The surface that the binder covers on this target, an anti-sigma factor antagonist from Thiorhodovibrio, is made mostly of helices and the loops beside them. It mixes hydrophobic side chains with small serines and the positive charges of arginine and lysine. The binder is a nanobody of 112 residues, numbered sequentially along its chain rather than by an antibody scheme. Nothing here is measured: the structures and the effects on binding are all computed predictions.

Target sequence: MMPSNGQHLDRNTNSMDILVEKQSDALVFVIKGRLDGSTAPRLQEQLISQLAAAPVVILDCAALDYISSAGLRVLLLATKECKKAKRPFGICNLQNEVQEVFKMSGFSSIIGIFDSREQALEKLVPPA

Starting design: EVQLVESGGGLVQAGGSLRLSCVASGIELEDTLMAWYRQPPGNERDWVATIVDDETILADSVKGRFTVSRDNAKNTLYLQMNSLEPEDTATYYCWDINDKIWGQGTLVTVSS

The two are predicted to dock like this:
């Protein structure tokens, strides 16, 4: 009935879940929960270790409820590493509250932000 | 208590330069995501620049003219403004993004 891990066990598990999916020629990181100082290192490690697994990297943030400066630093690092490796990187499905943080910090000017995963795939994955 | 104090504003002719300072207390700027904003007379505050670690992001309107730097020993954030234009006239604020703390601002007036 009630999810035993997702909602009541945030203190006993990370308050963030990361699922990695492959779709077309993109590696899609599905982020759920909070990206803050306690969770950001885990995302950073997973992103950096898997950058070579696909030519395009997408973060799907539909279930991302919160981002702090520590989270923004990880996204900046991912942007720089993907640019250096010539791998397109984008973010999609930002909730309004989180998208405002990107606007206020100026990150929307350097990170590709898309309304949907489908739009991100269309824009970032080269046509076959 | 976190306080941010901007300084260095003043009157300058178009084409001139100014360097603004933002001295922080109650936080370590090295560990903080910091931004510069400006508020032109009668308008909303506009984002100017953000500094993360040693990387900077600049608004398109100031790219090539403004730079941001930080002196961790003095806990001070800087905004170097070159090739100033009358449209740069504004009160400039430093902004602690994490704590949502603004400084009091410093006025820059660019005369033609």
């Amino acid at each position: 009935m009630m999810p035993s891990n997702g909602q009541h066990l945030d203190r006993n598990t990370n308050s963030m879940d990361i699922l990695v999916e492959k779709q077309s020629d993109a590696l899609v990181f599905v982020i759920k929960g909070r990206l803050d100082g306690s969770t950001a290192p885990r995302l950073q490690e997973q992103l950096i270790s898997q950058l070579a697994a696909a030519p395009v990297v997408i973060l799907d943030c539909a279930a991302l409820d919160y981002i702090s400066s520590a989270g923004l630093r990880v996204l900046l690092l991912a942007t720089k590493e993907c640019k250096k490796a010539k791998r397109p990187f984008g973010i999609c499905n930002l909730q309004n509250e989180v998208q405002e943080v990107f606007k206020m910090s100026g990150f929307s000017s350097i990170i590709g932000i898309f309304d949907s995963r489908e739009q991100a795939l269309e824009k970032l994955v080269p046509p076959a | 208590e976190v306080q941010l104090v901007e300084s260095g504003g003043g009157l300058v002719q178009a084409g001139g330069s100014l360097r603004l300072s933002c001295v922080a207390s109650g936080i370590e700027l090295e560990d903080t995501l910091m931004a510069w904003y400006r508020q032109p007379p009668g308008n909303e505050r506009d984002w100017v620049a953000t500094i993360v670690d040693d990387e900077t992001i600049l608004a398109d309107s100031v790219k090539g003219r403004f730079t941001v730097s930080r002196d961790n020993a003095k806990n001070t954030l800087y905004l170097q403004m070159n090739s100033l234009e009358p449209e740069d006239t504004a009160t400039y604020y430093c902004w602690d993004i994490n704590d949502k703390i603004w400084g009091q601002g410093t006025l820059v007036t660019v005369s033609s």

At the outset, the nanobody's CDR2 lies across the target's Leu76, Phe107 and Ile110 and forms salt bridges with Arg73 and Lys80. CDR1 and CDR3 meet near the target's Ser69, while the framework and CDR3 cover its stretch from Met104 to Gly106.

## Mutant 1: D31L

Bearing the D31L substitution, the binder is predicted to hold the target with about the same strength. Asp31 in CDR1 hydrogen-bonds through its backbone to the target's Arg73, whereas leucine makes no lasting contact. The bond appears dispensable, and the starting design is retained.

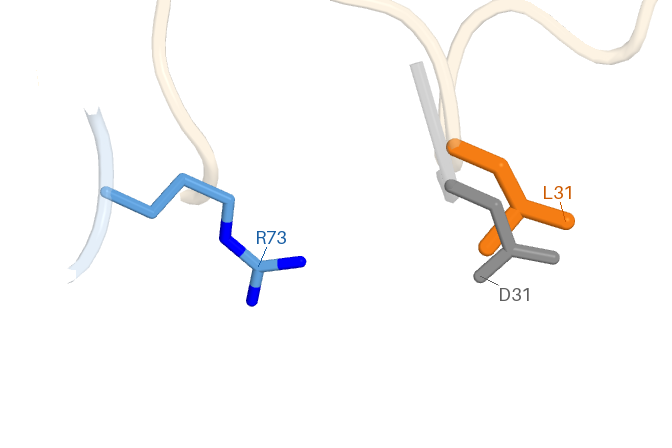
D31L near the target's Arg73, with the old side chain gray, the new one orange and target residues blue. Only one of the repeated predictions is pictured each time, with dashes for its possible hydrogen bonds; some don't hold up in repeat predictions, and the text doesn't count them.

## Mutant 2: D31A

Against the target, the D31A variant is expected to perform on par with the starting design. Alanine also gives up the hydrogen bond and only grazes the target's Ser69 and Arg73. With three dissimilar residues faring alike, position 31 seems to contribute little, and Asp31 stays.

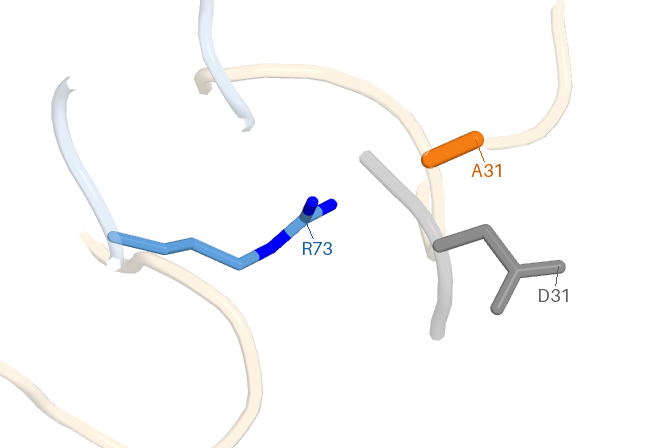
D31A beside the target's Arg73.

## Mutant 3: I97L

If the binder is given I97L, it is expected to bind the target far better. In CDR3, Ile97 rests on the target's Ser105, while leucine lies against Ser69. The binder's Leu33 makes the opposite move, from Ser69 to Ser105, and its Trp47 and Glu55 gain contact with the target's Ser109 and Leu76, respectively. Leucine branches one carbon farther from the backbone than isoleucine, which may let the neighbouring side chains settle more closely. This becomes the best design so far.

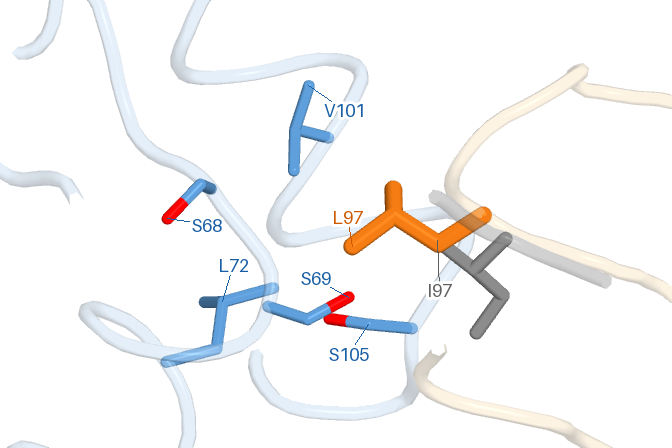
I97L among the target's Ser69, Val101 and Ser105.

## Mutant 4: L97Y

With L97Y, the binder is predicted to bind less strongly. Tyrosine trades leucine's contact with the target's Ser69 for packing on Ser68 and Val101 and a hydrogen bond to the backbone of Ile67. The new bond evidently does not compensate, perhaps because the ring fits this spot poorly. Leu97 is kept.

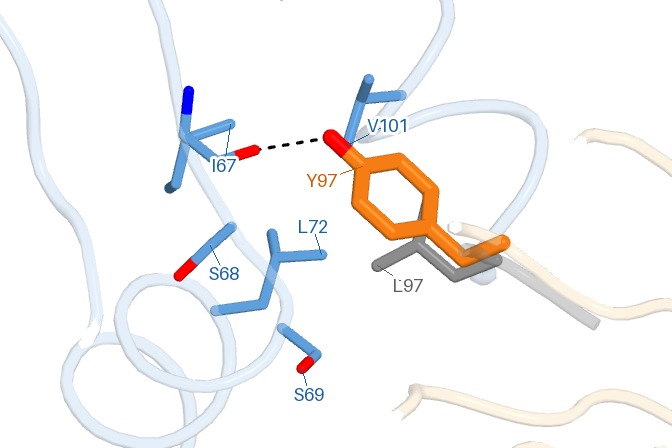
L97Y with the target's Ile67, Ser68, Ser69 and Val101.

## Mutant 5: L58Y

The L58Y variant is computed to outperform the best design so far. Neither leucine nor tyrosine at this CDR2 position makes sustained contact with the target, so the contacts offer no explanation. Tyr58 is carried forward.

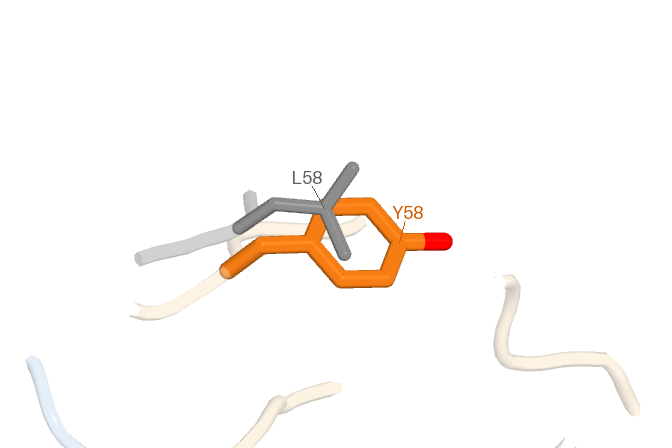
L58Y, with no target residue close enough to be drawn.

## Mutant 6: N98D

Given N98D, the binder is expected to bind much as before. Asn98 in CDR3 only brushes the target's Ser69, whereas aspartate packs against it and hydrogen-bonds to both its side chain and its backbone. Other contacts shift: the binder's Thr32 gains a bond to Ser69, but its Val52 loses touch with that residue. The new bonds may only repay the cost of stripping water from a carboxylate. Asn98 remains.

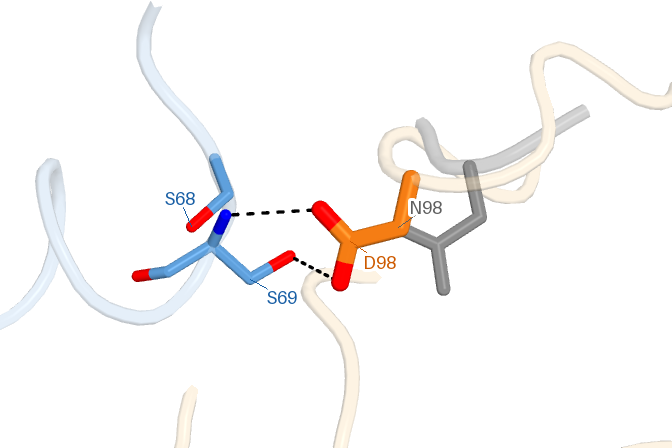
N98D next to the target's Ser68 and Ser69.

## Mutant 7: L33D+E55Q+I57A

Carrying L33D+E55Q+I57A, the binder is predicted to bind far more weakly, and it cannot be placed reliably on the target. Beforehand, Leu33 in CDR1 packs on the target's Leu72 and Ser105 and bonds through its backbone to Ser69. In CDR2, Glu55 pairs with the target's Lys80, and Ile57 covers its Leu76, Phe107 and Ile110. A charge beside Leu72 is plausibly costly, but the mutant also removes an ion pair and hydrophobic bulk, so the blame cannot be assigned. None of the three is kept.

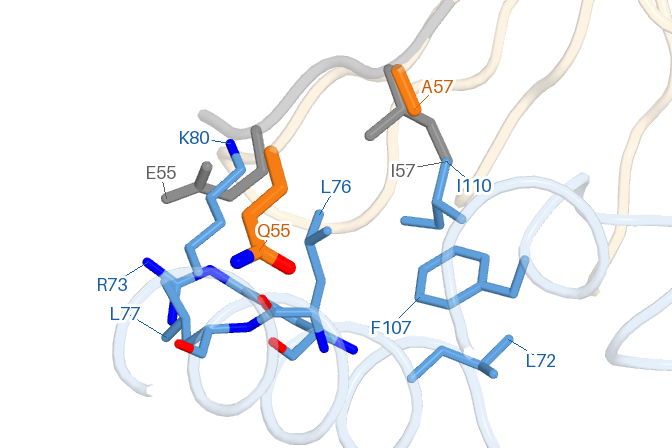
I57A and E55Q, laid onto the earlier design's pose, near the target's Leu76, Lys80, Phe107 and Ile110.

## Mutant 8: L33F

Against the target, the L33F variant is expected to fare much worse than the best design so far. Phenylalanine still packs on the target's Leu72 and Ser105, but the backbone hydrogen bond to Ser69 disappears, as does the contact between the binder's Glu55 and the target's Leu77. The larger ring may push CDR1 out of position. Leu33 stays.

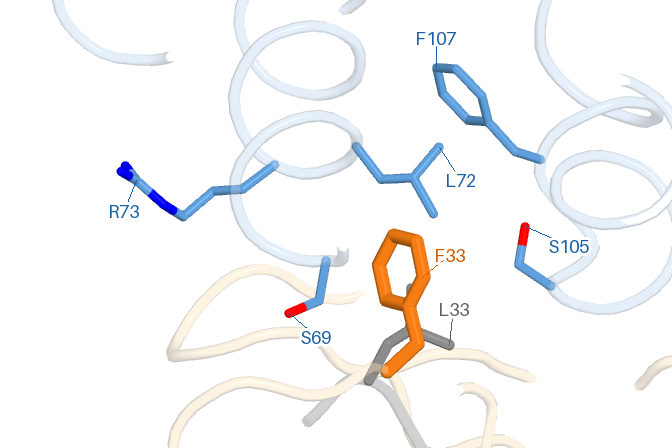
L33F facing the target's Ser69, Leu72 and Ser105.

## Mutant 9: L97W

If the binder receives L97W, it is predicted to bind far worse. Leu97 by now touches the target's Ser69 and Val101, and tryptophan does the same. The losses lie nearby, where the binder's Leu33 gives up its backbone bond to Ser69 and its Val52 no longer reaches that serine. The bulky indole probably props the surfaces apart, and it is not adopted.

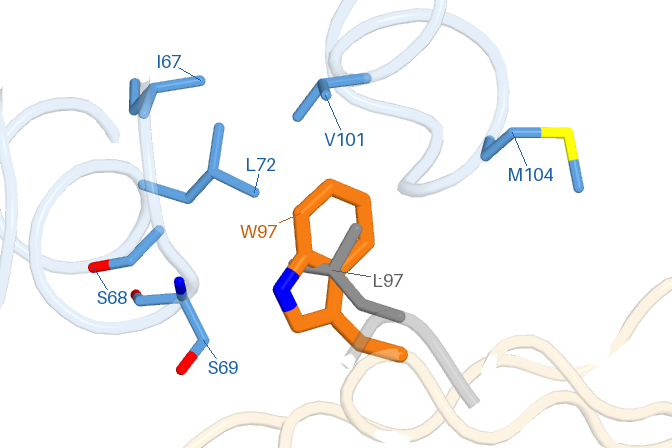
L97W against the target's Ser69 and Val101.

## Mutant 10: L33H+A35I

Bearing L33H+A35I, the binder is computed to bind much less strongly. His33 packs on the target's Leu72, Arg73 and Phe107, without leucine's bond to Ser69 or its contact with Ser105. Also in CDR1, Ala35 scarcely reaches the target's Met104, whereas isoleucine presses on Ser105. Either the polar ring or the added bulk could be responsible, and both are dropped.

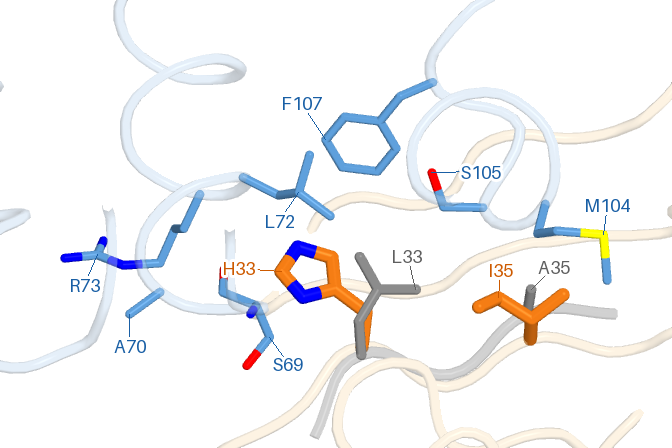
L33H+A35I near the target's Leu72, Arg73, Met104, Ser105 and Phe107.

## Mutant 11: V52L

The V52L variant is predicted to fall short of the best design so far. Val52 in CDR2 sits on the target's Ser69 and Arg73, while leucine reaches Leu72 and Arg73. The binder's Leu33 then loses its own contact with Leu72, suggesting that the longer side chain crowds its neighbour. Val52 is retained.

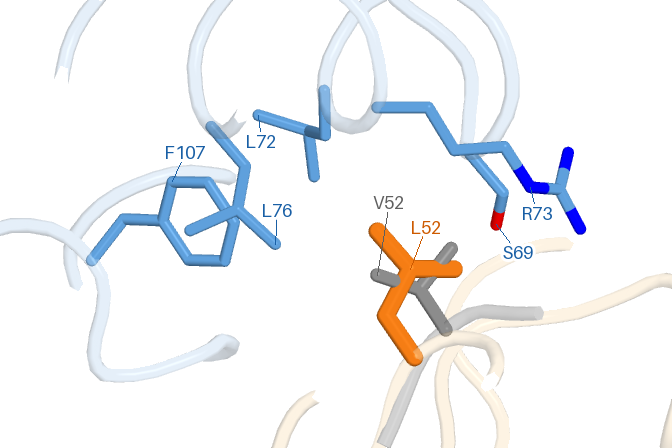
V52L beside the target's Ser69, Leu72 and Arg73.

## Mutant 12: T32V+T50R

Given T32V+T50R, the binder is expected to bind far worse, and no dependable arrangement of the complex emerges. Thr32 in CDR1 makes only glancing contact with the target's Ser69, but Thr50 in CDR2 hydrogen-bonds to the backbone of the target's Ser105. A long, charged arginine in that spot is the likelier culprit, though neither substitution is tested alone. Both threonines stay.

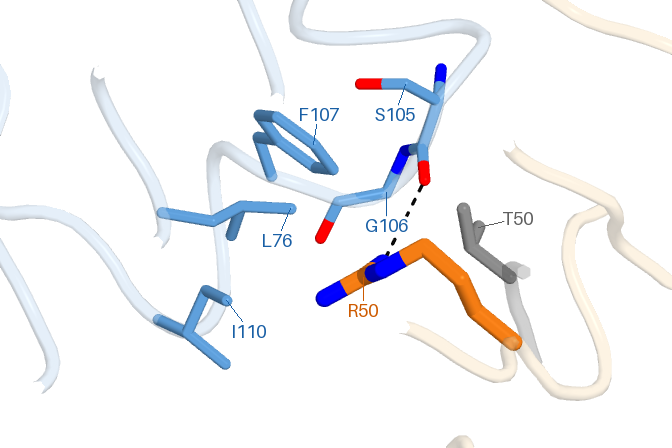
T50R near the target's Ser105, Gly106 and Phe107.

## Mutant 13: D53E+L97N

With D53E+L97N, the binder is expected to bind less strongly. In CDR2, glutamate preserves the packing and salt bridge that Asp53 makes with the target's Arg73. Asn97, shorter and more polar than leucine, hardly meets the target's Ser69 and Val101. That lost packing may explain the decline, although the two effects are not separated. The pair is set aside.

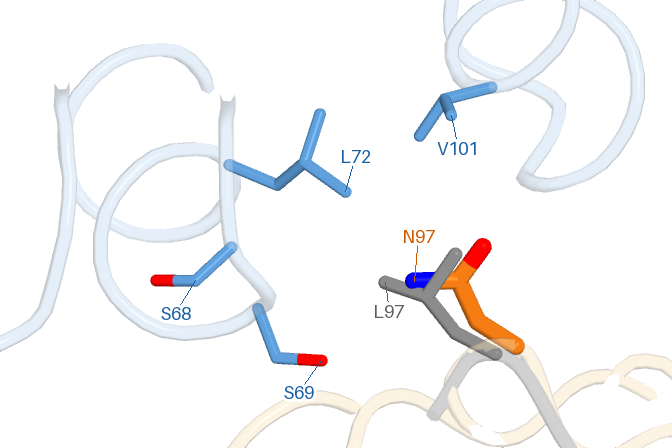
L97N near the target's Ser69 and Val101.

## Mutant 14: L33I

Against the target, the L33I variant is predicted to do far worse than the best design so far. Isoleucine packs on the target's Ser69 and Leu72 but lacks leucine's backbone bond to Ser69 and its contact with Ser105. The binder's Val52, Glu55 and Ile57 lose contacts too. Since the isomer fares as poorly as phenylalanine, this site appears to select for shape as well as hydrophobicity. Leu33 is kept.

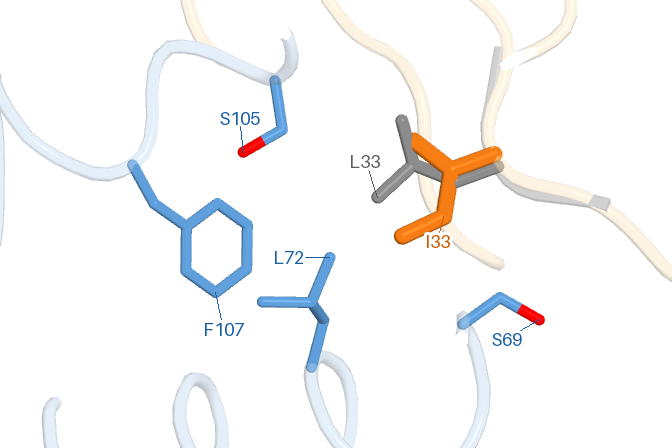
L33I among the target's Ser69, Leu72 and Ser105.

## Mutant 15: V52Y

If the binder is given V52Y, it is expected to bind much worse. Like valine, tyrosine touches the target's Ser69 and Arg73. The binder's Asp53 stops packing on Arg73, while its Trp47 gains a bond to the backbone of the target's Ser105. These shifts hardly account for so large a loss, though the ring may be too big for the site. Val52 remains.

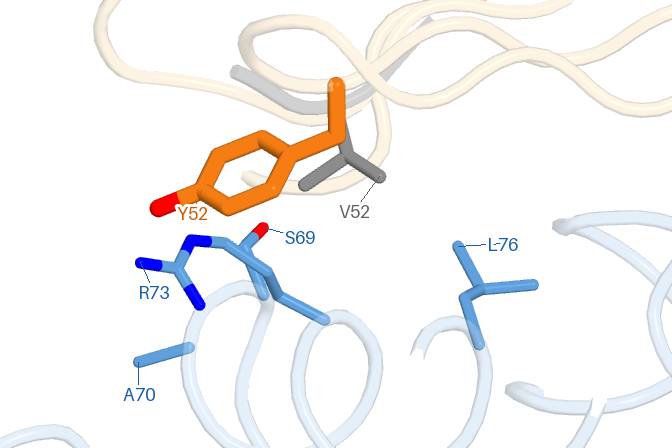
V52Y against the target's Ser69 and Arg73.

## Mutant 16: V52T

Bearing V52T, the binder is computed to bind far less strongly. Threonine has nearly valine's shape, with a hydroxyl in place of one methyl, yet it keeps no stable contact with the target. The binder's Leu33 slides from the target's Ser105 to Ser69 and loses its backbone bond. Position 52 thus seems to need a side chain that is both compact and nonpolar, and valine stays.

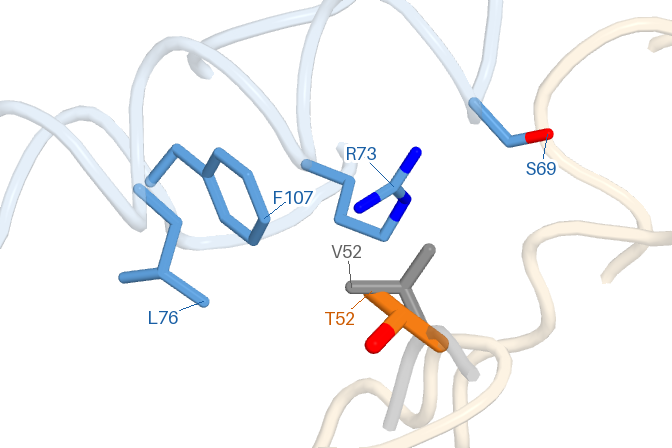
V52T near the target's Ser69 and Arg73.

## Mutant 17: D53G+I57A

The D53G+I57A variant is predicted to perform better than the best design so far. Gly53 gives up the salt bridge with the target's Arg73 and barely reaches it. Ala57 keeps contact with the target's Leu76 but leaves Phe107 and Ile110. Fewer contacts do not explain a gain, though smaller residues might let CDR2 settle more easily. Both are carried forward, and the result suggests that I57A alone does not account for the loss in mutant 7.

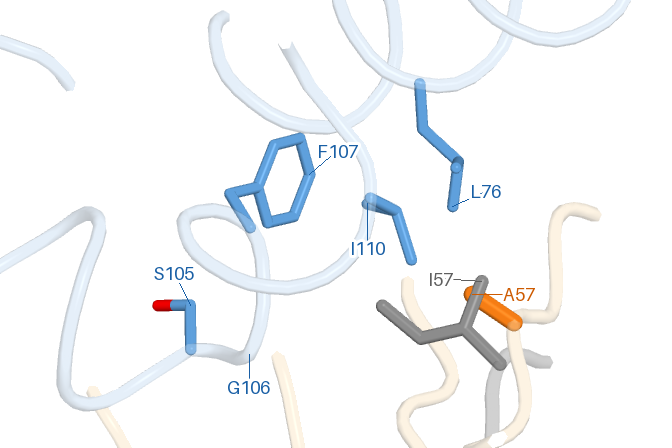
I57A beside the target's Leu76, Phe107 and Ile110.

## Mutant 18: E28I+L29P+E55L

Given E28I+L29P+E55L, the binder is predicted to bind better. Positions 28 and 29 in CDR1 make no persistent contact with the target before or after. Leu55 forgoes glutamate's salt bridge to the target's Lys80 but keeps the packing on Arg73, Leu76 and Leu77. A nonpolar side chain may suit those leucines better, and proline may stiffen CDR1, but no single substitution can be credited. All three are kept.

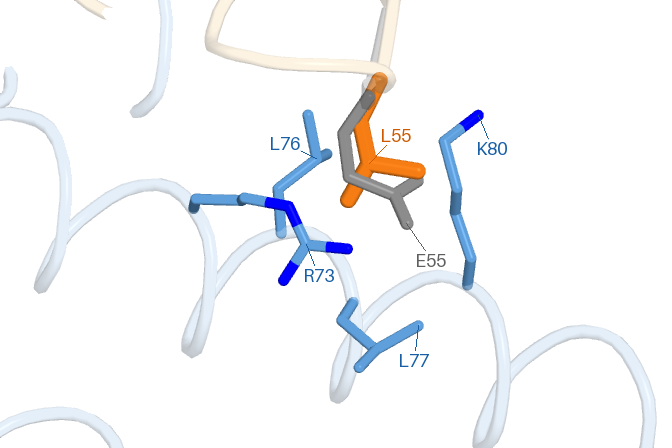
E55L with the target's Arg73, Leu76, Leu77 and Lys80.

## The resulting design

The best design overall carries E28I+L29P+D53G+E55L+I57A+L58Y+I97L. It is predicted to bind far better than the starting design, and its interface is modelled with confidence.

Final design: EVQLVESGGGLVQAGGSLRLSCVASGIIPEDTLMAWYRQPPGNERDWVATIVGDLTAYADSVKGRFTVSRDNAKNTLYLQMNSLEPEDTATYYCWDLNDKIWGQGTLVTVSS

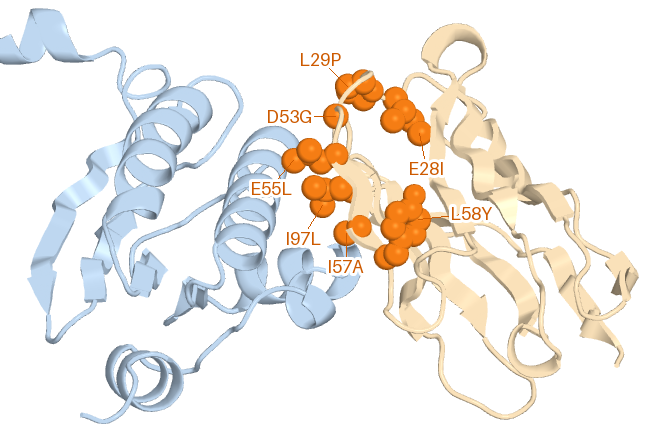
The whole final complex, with the target pale blue, the binder pale orange and the side chains that differ from the start as orange spheres.

## What the target wants

The predictions favor closely fitting aliphatic side chains around the target's Ser69, Leu72 and Val101: leucine at binder positions 33 and 97, and valine at 52. Aromatic rings, other branching patterns and polar replacements all lower predicted binding where they are tried at these positions. The backbone bond from the binder's Leu33 to the target's Ser69 is missing in several of the poorest mutants and looks worth preserving.

Alongside this core, the binder's Thr50 bonds to the backbone of the target's Ser105, and a long, charged replacement is probably best avoided. The binder's Tyr37, Trp95 and Trp102 surround the target's Met104, and its Trp47 covers the target's Gly106, Ser109 and Ile110, although none of these aromatics is varied.

Toward the target's Leu76 and Leu77, the favored design has leucine at binder position 55 and alanine at 57, with glycine at 53, each introduced in company with other substitutions. Neither original salt bridge appears essential, though the binder's Asp54 pairs with the target's Arg73 in the final complex. Tyr58 is favored without an evident contact, while position 31 tolerates both replacements tried. Extra hydrogen bonds from position 97 or 98 bring no predicted gain, and the predictions favor keeping the fit of the core over adding polar contacts to it.